Nanobody variants against a Macrococcus YokE-like PH domain-containing protein

The target is a YokE-like PH domain-containing protein from Macrococcus.

Target sequence (possibly one domain of the protein): MGQFRKISSEELFPTEQLGPEIEGTVLFPTPNGMSELQGAYIATSERLFMNVDMGERVYERVVGMHEIHGAASEEDTLTITFDIGPIKMVNLNIEDLRVFTDFLQSYIK

Starting nanobody, numbered sequentially rather than by an antibody scheme: QLQLVESGGGLVQAGGSMRLSCAASGTINQMYMGWHRQAPGKQRELVAHISDGVTDYDDSVKGRFTISRDNTKNTVYLQMNSLKVEDTAVYYCAALDPYDWFTRPRDEFYWGQGTQVTVSS

The two are predicted to dock like this:
């Protein structure tokens, strides 16, 4: 829960606004089927910071909002669609999900 | 690990058609698959990609090129119609596993060796 890093204001670009965070179970499609991993996302006006606990370590992937095709929510699930396809986070707090999804949708194209 | 082999390239006259194939050595289910091209003296550029049935194309090829996949044959295709001289390039098949994309900060794609497409006027 508190194992995932925070973003300091010094990491932001001058015009970048820090946005919401969300934590949940990330579903990764692999050749061997879906893996269920704990993760935390932090959104800003320009980037998405994705942190996932892969067991041996926490990996971080940072993508620009221009790399995101869409964001949608259903029940307690967030689906973010990248050029590589959809990635889902499940078991989310409903209010956190709504806030996070709305923020993403306001900045992606 | 995963190996990609392109085929189907060659010489074709402008206005003609050609179909490229990319055979994978393993399953391509749930993977990003794409075609990129590199013209002489230019950087490699994305031409088309397909992920779980969703396709997208560079503007220069929209309406002329079609990407498709057959997961049972682990093969991706690029149908190229109304070819132009500016389509001349080496065409590369690319594959990306979302898990590898996430965990490998600099090594994101598997690449084939490429197949030359030459469009003569």
């Amino acid at each position: 829960m508190g194992q995932f890093r925070k973003i300091s204001s010094e990491e932001l670009f001058p015009t970048e606004q820090l946005g919401p965070e969300i934590e949940g179970t990330v579903l990764f499609p692999t050749p061997n089927g879906m893996s269920e991993l704990q993760g935390a996302y932090i959104a800003t006006s320009e980037r998405l910071f994705m942190n996932v606990d892969m067991g041996e370590r926490v990996y971080e992937r940072v993508v620009g909002m221009h790399e995101i095709h869409g964001a949608a929510s259903e029940e307690d699930t967030l689906t973010i669609t990248f050029d590589i396809g959809p990635i889902k986070m499940v078991n989310l707090n409903i209010e956190d999900l709504r806030v996070f999804t709305d923020f993403l949708q306001s900045y992606i194209k | 690990q995963l190996q990609l082999v392109e085929s189907g390239g060659g010489l074709v006259q402008a206005g003609g058609s050609m179909r490229l194939s990319c055979a994978a050595s393993g399953t391509i289910n749930q993977m990003y698959m794409g075609w990129h091209r590199q013209a002489p003296g230019k950087q490699r550029e994305l031409v088309a990609h397909i992920s779980d049935g969703v396709t997208d194309y560079d503007d220069s090829v929209k309406g002329r090129f079609t990407i498709s996949r057959d997961n049972t044959k682990n093969t991706v295709y690029l149908q190229m119609n109304s070819l132009k001289v500016e389509d001349t390039a080496v065409y590369y098949c690319a594959a990306l596993d979302p898990y590898d994309w996430f965990t490998r900060p600099r090594d994101e794609f598997y690449w084939g060796q490429g197949t030359q497409v030459t469009v003569s006027s």

Every structure and binding outcome described here is a computational prediction, not a measurement.

1. Asp107Pro in the nanobody's CDR3 is favored by the calculation and becomes the baseline, the best design so far, on which the next trial is built. The aspartate has no stable contact with the target, and the proline only grazes target Arg61. Elsewhere, binder Val54 comes to rest against target Pro86. Proline restricts the backbone, so the benefit may come from steadying the loop more than from direct contact.

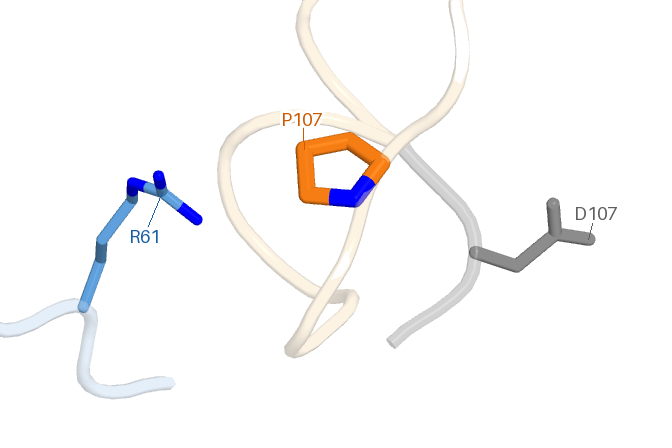
Asp107Pro beside target Arg61, with the old side chain in gray, the new one in orange and the target in blue. Dashes in these pictures mark polar contacts in a single prediction; the discussion ignores those that don't recur across predictions.

2. Trp101Phe in CDR3 is strongly disfavored, and the baseline stands. The tryptophan lies against target Arg61, Phe82 and Ile84 and makes a backbone hydrogen bond to Arg61. With phenylalanine, the nanobody cannot be placed reliably on the target. Both side chains are aromatic, which suggests that this largely hydrophobic patch needs the size or shape of the indole ring.

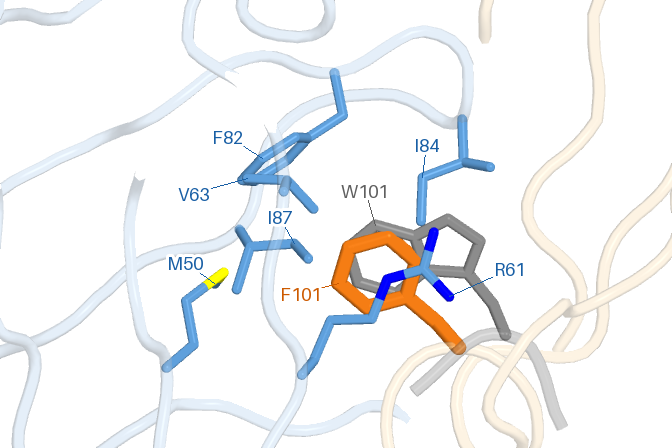
Trp101Phe among target Met50, Arg61, Val63, Phe82, Ile84 and Ile87.

3. Phe102Gln in CDR3 gives much lower predicted affinity and is dropped. The phenyl ring sits among target Phe28, Met50, Val52, Met54, Tyr59 and Arg61, mostly strand residues, while the variant has no dependable binding mode. A flexible, polar amide is probably a poor substitute for a flat ring on such a nonpolar surface.

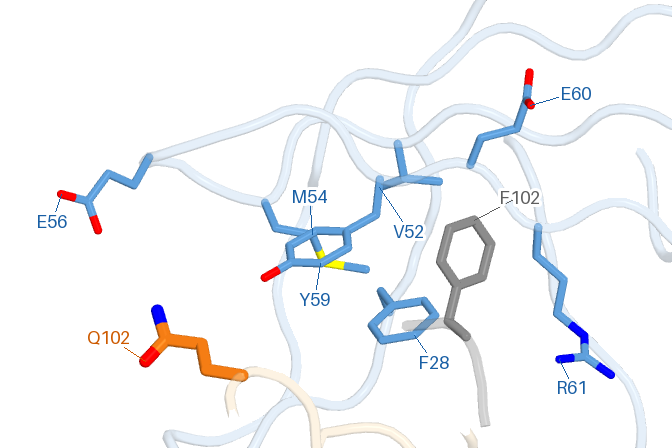
Phe102Gln laid onto the baseline pose, with target Phe28, Val52, Met54, Tyr59 and Arg61.

4. Asn29Asp/Trp101Phe/Thr103Lys is strongly disfavored by the calculation and is not kept. In the baseline, binder Asn29 in CDR1 has no lasting contact, Trp101 occupies its patch by target Phe82, and binder Thr103 rests on target Met54 and Tyr59. The variant yields no convincing complex. Trp101Phe does that by itself, so the trial says little about the two new charges.

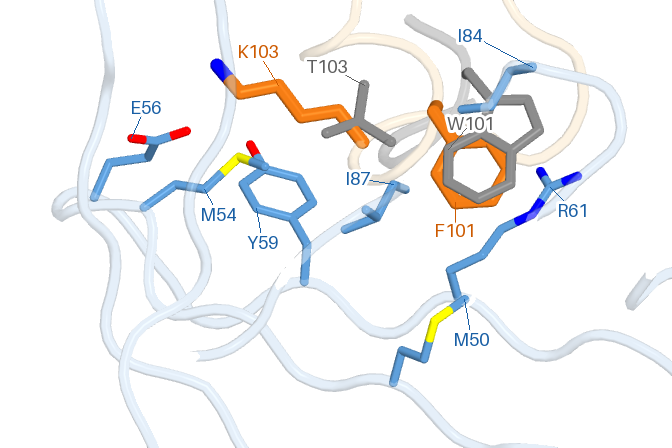
Trp101Phe and Thr103Lys near target Met50, Met54, Tyr59, Arg61 and Ile84.

5. Gln30Ile/Tyr99Glu/Thr103Gln lowers predicted affinity, leaving the baseline unchanged. Binder Gln30 in CDR1 touches target Pro29 and Gly33, whereas the isoleucine finds no steady partner. In CDR3, Tyr99 lies on target Met54 and the glutamate lies on target Phe28 instead, while Gln103 keeps the threonine's contacts with target Met54 and Tyr59. The nanobody shifts, and its Asn29 gains hydrogen bonds to the backbone of target Thr30 and Gly33. A carboxylate on a nonpolar surface may be costly, but the trial does not separate the three mutations.

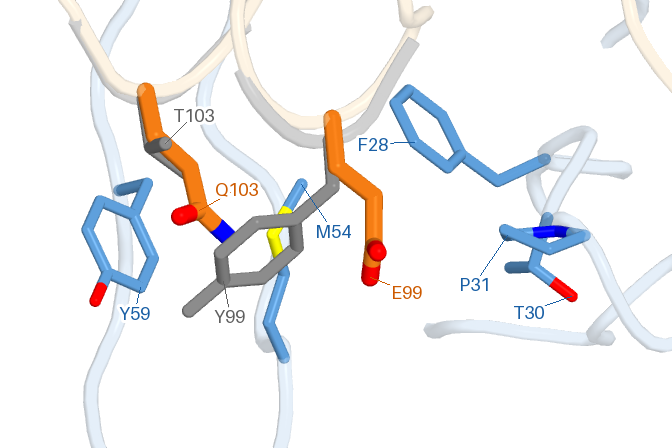
Tyr99Glu and Thr103Gln with target Phe28, Thr30, Pro31, Met54 and Tyr59.

6. Tyr32Arg in CDR1 raises predicted affinity and joins Asp107Pro in the baseline. Both side chains lie against target Ile84, but arginine also forms a hydrogen bond to the backbone of target Asp83. That bond is the likely source of the gain. Arginine suits an exposed loop because its aliphatic stem can cover a hydrophobic side chain while its tip reaches a backbone carbonyl.

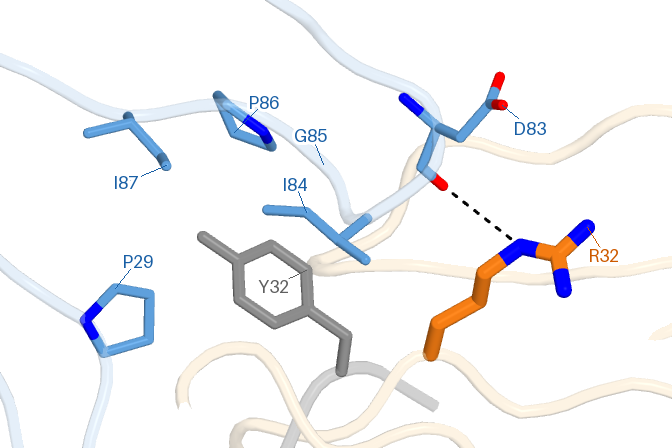
Tyr32Arg beside target Pro29 and the stretch from Asp83 to Ile87.

7. Asn29Met/Phe102Glu/Thr103Leu is heavily disfavored and is discarded. In the current baseline, binder Asn29 hydrogen-bonds to the backbone of target Pro31, binder Phe102 covers the patch around target Val52, and binder Thr103 touches target Tyr59. No reliable placement emerges for the variant. A charge in place of the phenyl ring is a plausible cause, in keeping with Phe102Gln, although the other mutations may contribute.

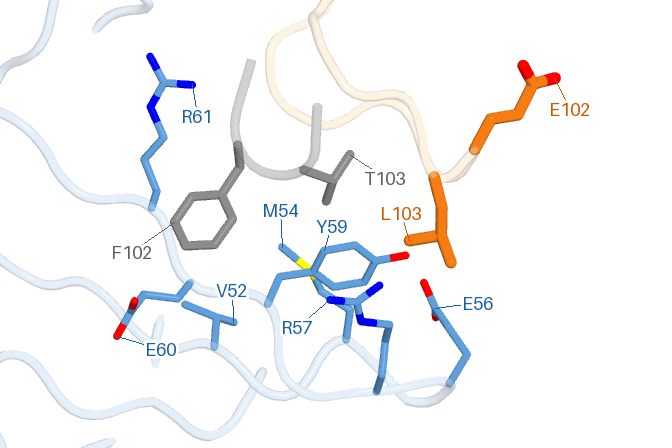
Phe102Glu and Thr103Leu laid onto the baseline pose, with target Val52, Met54, Tyr59 and Arg61.

8. Thr103Gln alone gives much lower predicted affinity, so threonine stays. The compact threonine rests against target Tyr59, and with glutamine the binding geometry becomes uncertain. A longer polar side chain may fit poorly there. However, the same mutation keeps its contacts in trial 5, with other mutations and an earlier baseline, so the contacts do not explain the size of this loss.

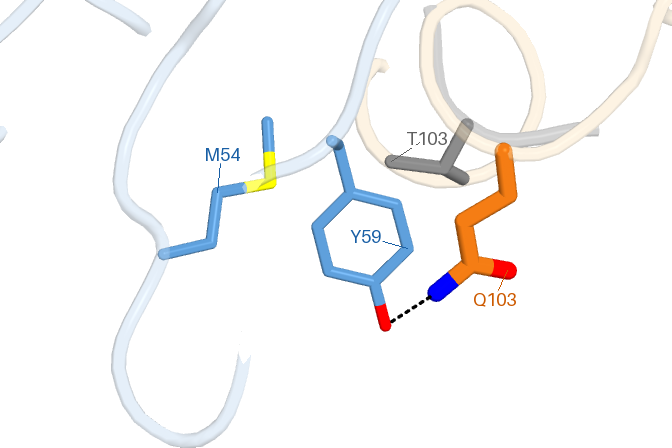
Thr103Gln next to target Met54 and Tyr59.

9. Asn29Val/Ser51Arg/Pro98Val is favored by the calculation, and all three mutations enter the baseline. Binder Val29 gives up the asparagine's hydrogen bond and only brushes target Thr30, Pro31 and Gly33. In CDR2, Ser51 scarcely reaches the target, whereas Arg51 hydrogen-bonds to the backbone of target Ile84 and Pro86 and lies against that proline. In CDR3, Val98 keeps the contacts of Pro98 with target Phe28 and Pro29 and adds Ile84. Binder Trp101 also picks up target Ile87. The new bonds and packing plausibly outweigh the lost bond, though no single mutation can take the credit.

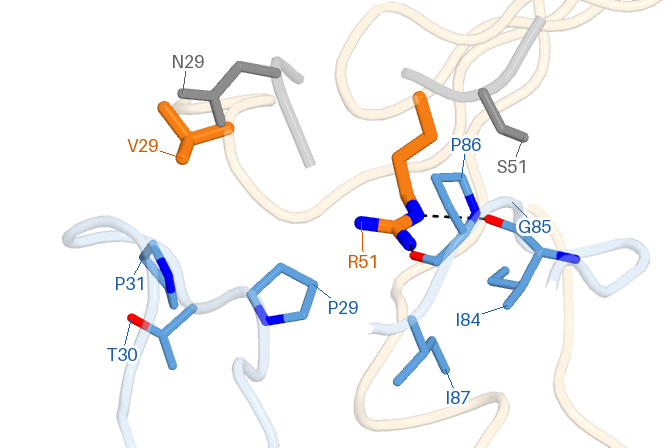
Ser51Arg and Asn29Val with target Pro29 to Pro31 and Ile84 to Ile87.

10. With Arg51Ile/Asp52Glu/Phe102Val, predicted affinity is far lower and the baseline is retained. Binder Ile51 touches target Pro29, Gly85 and Pro86 but cannot make the arginine's hydrogen bonds. Binder residue 52 moves from target Pro86 to Met34, and binder Val102 reaches only Phe28 and Met54 of the target patch that phenylalanine covers. The nanobody changes position, losing the bond from its Arg32 to target Asp83 and the contacts of its Thr27 and Gln30 with target Pro31 and Pro29, respectively. Both lost hydrogen bonds and reduced packing probably matter.

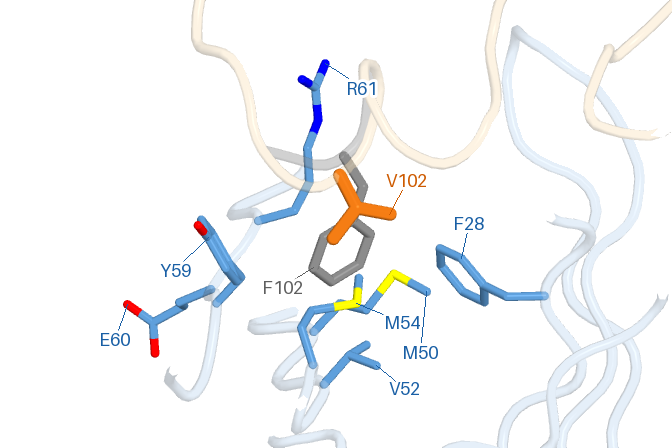
Phe102Val among target Phe28, Met50, Val52, Met54, Tyr59 and Arg61.

11. Gln30Ile is disfavored by the calculation and is not carried forward. Isoleucine lies along target Pro29, Thr30 and Pro31 just as glutamine does, but nearby binder Thr27 loses its contact with target Pro31. The branched side chain may alter how CDR1 sits, since the contacts at position 30 itself do not account for the result.

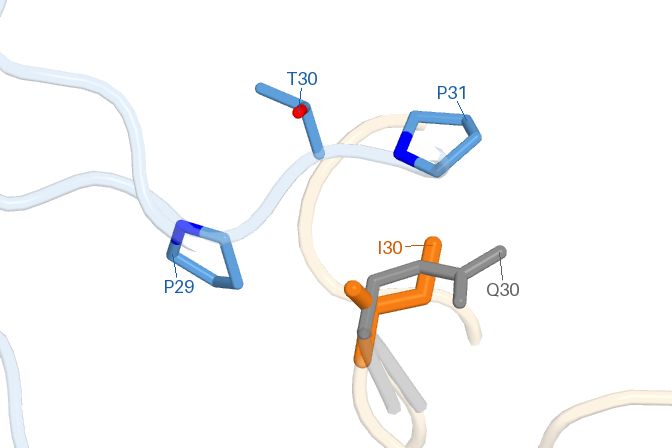
Gln30Ile alongside target Pro29, Thr30 and Pro31.

12. Arg51Tyr sharply lowers predicted affinity, and arginine is kept. Tyrosine rests on target Pro29, Gly85 and Pro86, but the hydrogen bonds to the backbone of target Ile84 and Pro86 are gone. Isoleucine shows the same pattern in trial 10. This single mutation suggests that packing at position 51 cannot replace the arginine's polar hold on the target backbone.

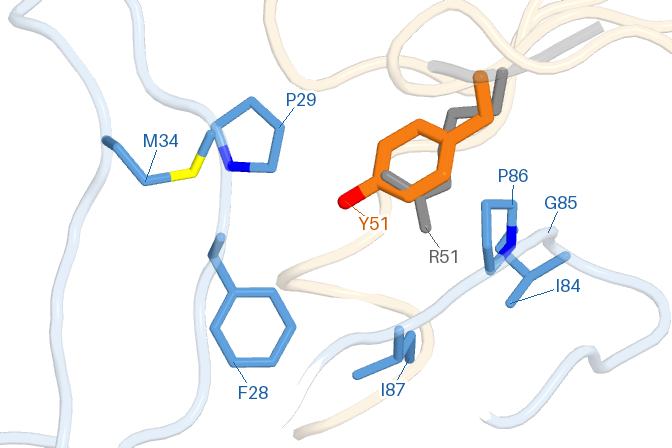
Arg51Tyr near target Pro29, Met34, Ile84, Gly85 and Pro86.

13. Asp52Asn/Tyr99Glu/Trp101Phe is strongly disfavored and is set aside. In the baseline, binder Asp52 touches target Pro86, and binder Tyr99 lies on target Phe28 and Met54 while hydrogen-bonding to Glu56. The variant has no trustworthy docked structure. Glutamate at position 99 could repel target Glu56, but Trp101Phe, already damaging alone, may be enough to explain the outcome.

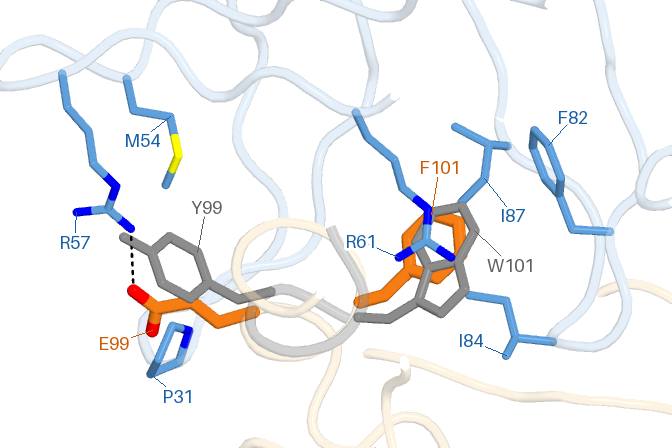
Trp101Phe and Tyr99Glu with target Met54, Arg61, Phe82, Ile84 and Ile87.

14. For Gln30Tyr/Phe102Val/Arg104Trp, predicted affinity is much lower and the baseline holds. Binder Gln30 normally runs along target Pro29 to Pro31, binder Phe102 spans the hydrophobic strand surface, and binder Arg104 only skims target Arg61. The calculation settles on no clear arrangement for the variant. Valine's smaller reach, seen in trial 10, may contribute, as may either of the bulky new rings.

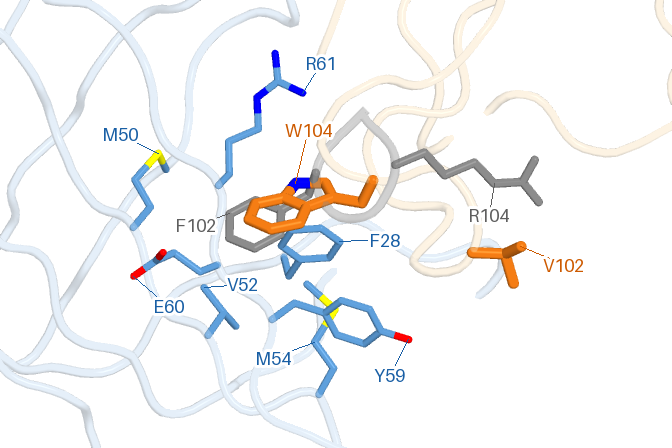
Phe102Val and Arg104Trp laid onto the baseline pose, with target Phe28, Val52, Met54, Tyr59 and Arg61.

15. Arg32Tyr, the reverse of trial 6, is disfavored, so Arg32 remains. Tyrosine keeps the contact with target Ile84 but loses the hydrogen bond to the backbone of target Asp83. Binder Arg51, Val98 and Thr103 also lose their packing against target Pro86, Ile84 and Met54, respectively. Arginine is thus preferred in two different backgrounds, and its bond may help seat the rest of the interface.

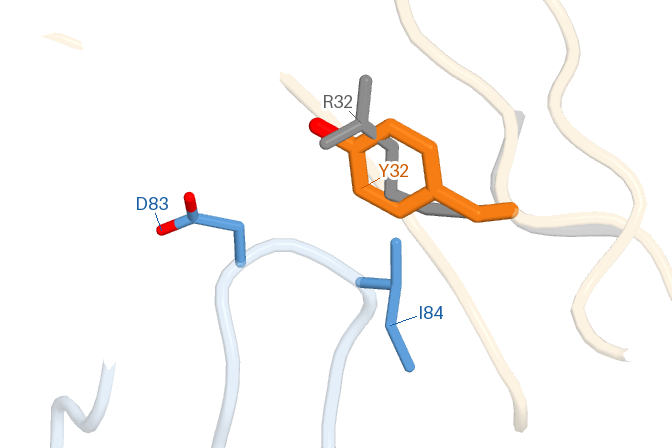
Arg32Tyr beside target Asp83 and Ile84.

16. Gln30Ile/His49Arg/Trp101Phe is heavily disfavored by the calculation and is dropped. Binder His49 in CDR2 makes only glancing contact with target Asp83. An arginine there might in principle pair with the acid, but the variant gives no credible complex in which to check. The other two mutations, facing target Pro29 and Phe82 respectively, are each unfavorable alone, so His49Arg cannot be judged.

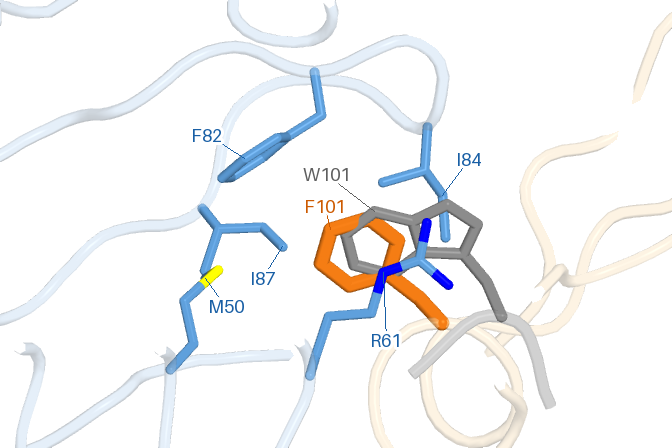
Trp101Phe with target Met50, Arg61, Phe82, Ile84 and Ile87.

17. Thr103Phe leaves predicted affinity about the same, and the baseline keeps threonine. Phenylalanine retains the contacts with target Met54 and Tyr59, extends to Phe28, Leu37 and Val52, and adds a backbone hydrogen bond to Tyr59. Meanwhile, binder Val98 loses target Phe28 and Pro29, and binder Tyr99 loses target Met54. The gains and losses appear to cancel: a larger side chain can improve its own contacts at the expense of its neighbors.

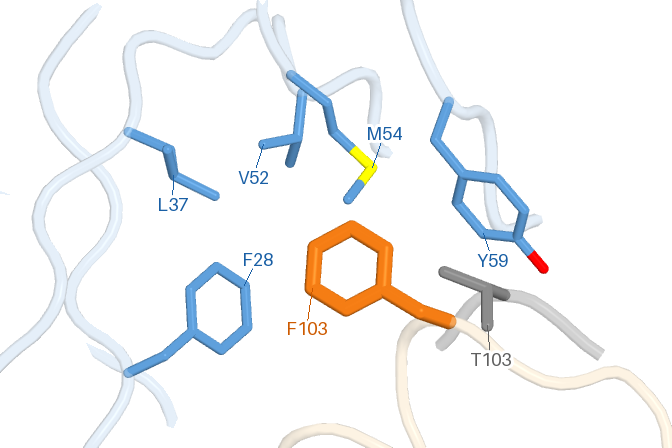
Thr103Phe among target Phe28, Leu37, Val52, Met54 and Tyr59.

18. Arg32Gln/Leu96Val/Arg104Lys gives far lower predicted affinity and is not adopted. Binder Arg32 and Leu96 both lie against target Ile84 in the baseline, with the arginine also bonded to target Asp83, while binder Arg104 hardly meets the target. The variant cannot be positioned with confidence. Shortening two side chains around target Ile84 may loosen the hold on that loop, though none of these mutations is tested alone.

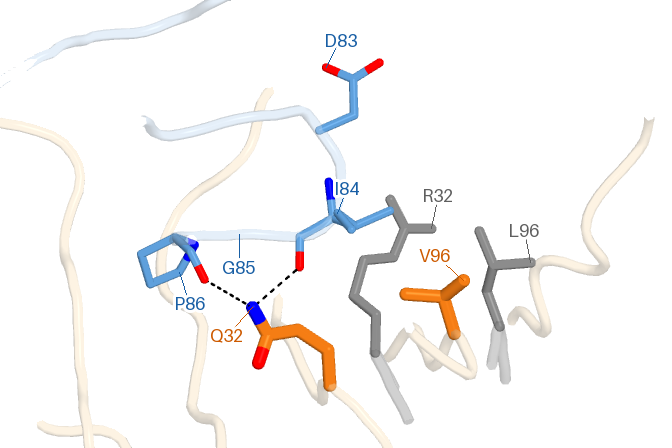
Arg32Gln and Leu96Val near target Asp83, Ile84, Gly85 and Pro86.

The best design overall is the baseline set in trial 9. It carries Asn29Val/Tyr32Arg/Ser51Arg/Pro98Val/Asp107Pro, and its predicted affinity is much higher than that of the starting nanobody, with a confidently modeled interface.

Final sequence: QLQLVESGGGLVQAGGSMRLSCAASGTIVQMRMGWHRQAPGKQRELVAHIRDGVTDYDDSVKGRFTISRDNTKNTVYLQMNSLKVEDTAVYYCAALDVYDWFTRPRPEFYWGQGTQVTVSS

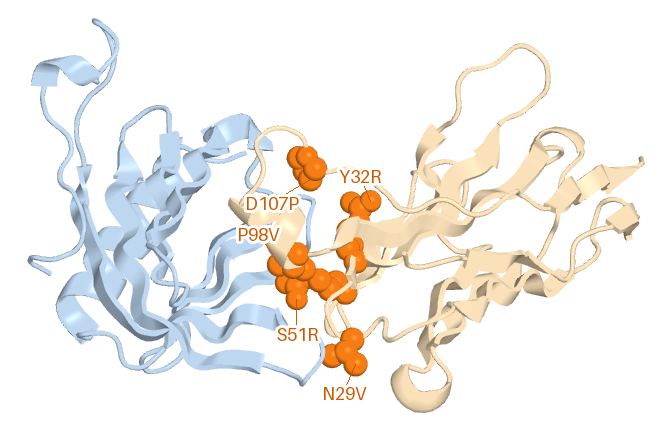
The whole final complex, with the target in pale blue, the binder in pale orange and the side chains that differ from the start as orange spheres.

The predictions favor a binder that covers the target's hydrophobic surface with large aromatic side chains from CDR3. Position 101 calls for tryptophan against target Arg61, Phe82, Ile84 and Ile87, and position 102 for phenylalanine against target Phe28, Met50, Val52, Met54, Tyr59 and Arg61. Binder Leu96, Val98 and Tyr99 extend this packing, although their separate contributions are untested. Threonine and phenylalanine do about equally well at binder position 103, and proline is preferred to aspartate at 107, possibly for loop shape.

Beside this core, the predictions favor arginine at binder positions 32 and 51, where long side chains can donate hydrogen bonds to the backbone of target Asp83, Ile84 and Pro86. Along target Pro29 to Pro31, they prefer glutamine to isoleucine at binder position 30.

The binder mutations the predictions argue against are tyrosine in place of either arginine, even though it still touches the target, phenylalanine at 101, and glutamine at 102 or 103. Valine or glutamate at 102 and glutamate at 99 also merit caution, although they appear only in disfavored combinations.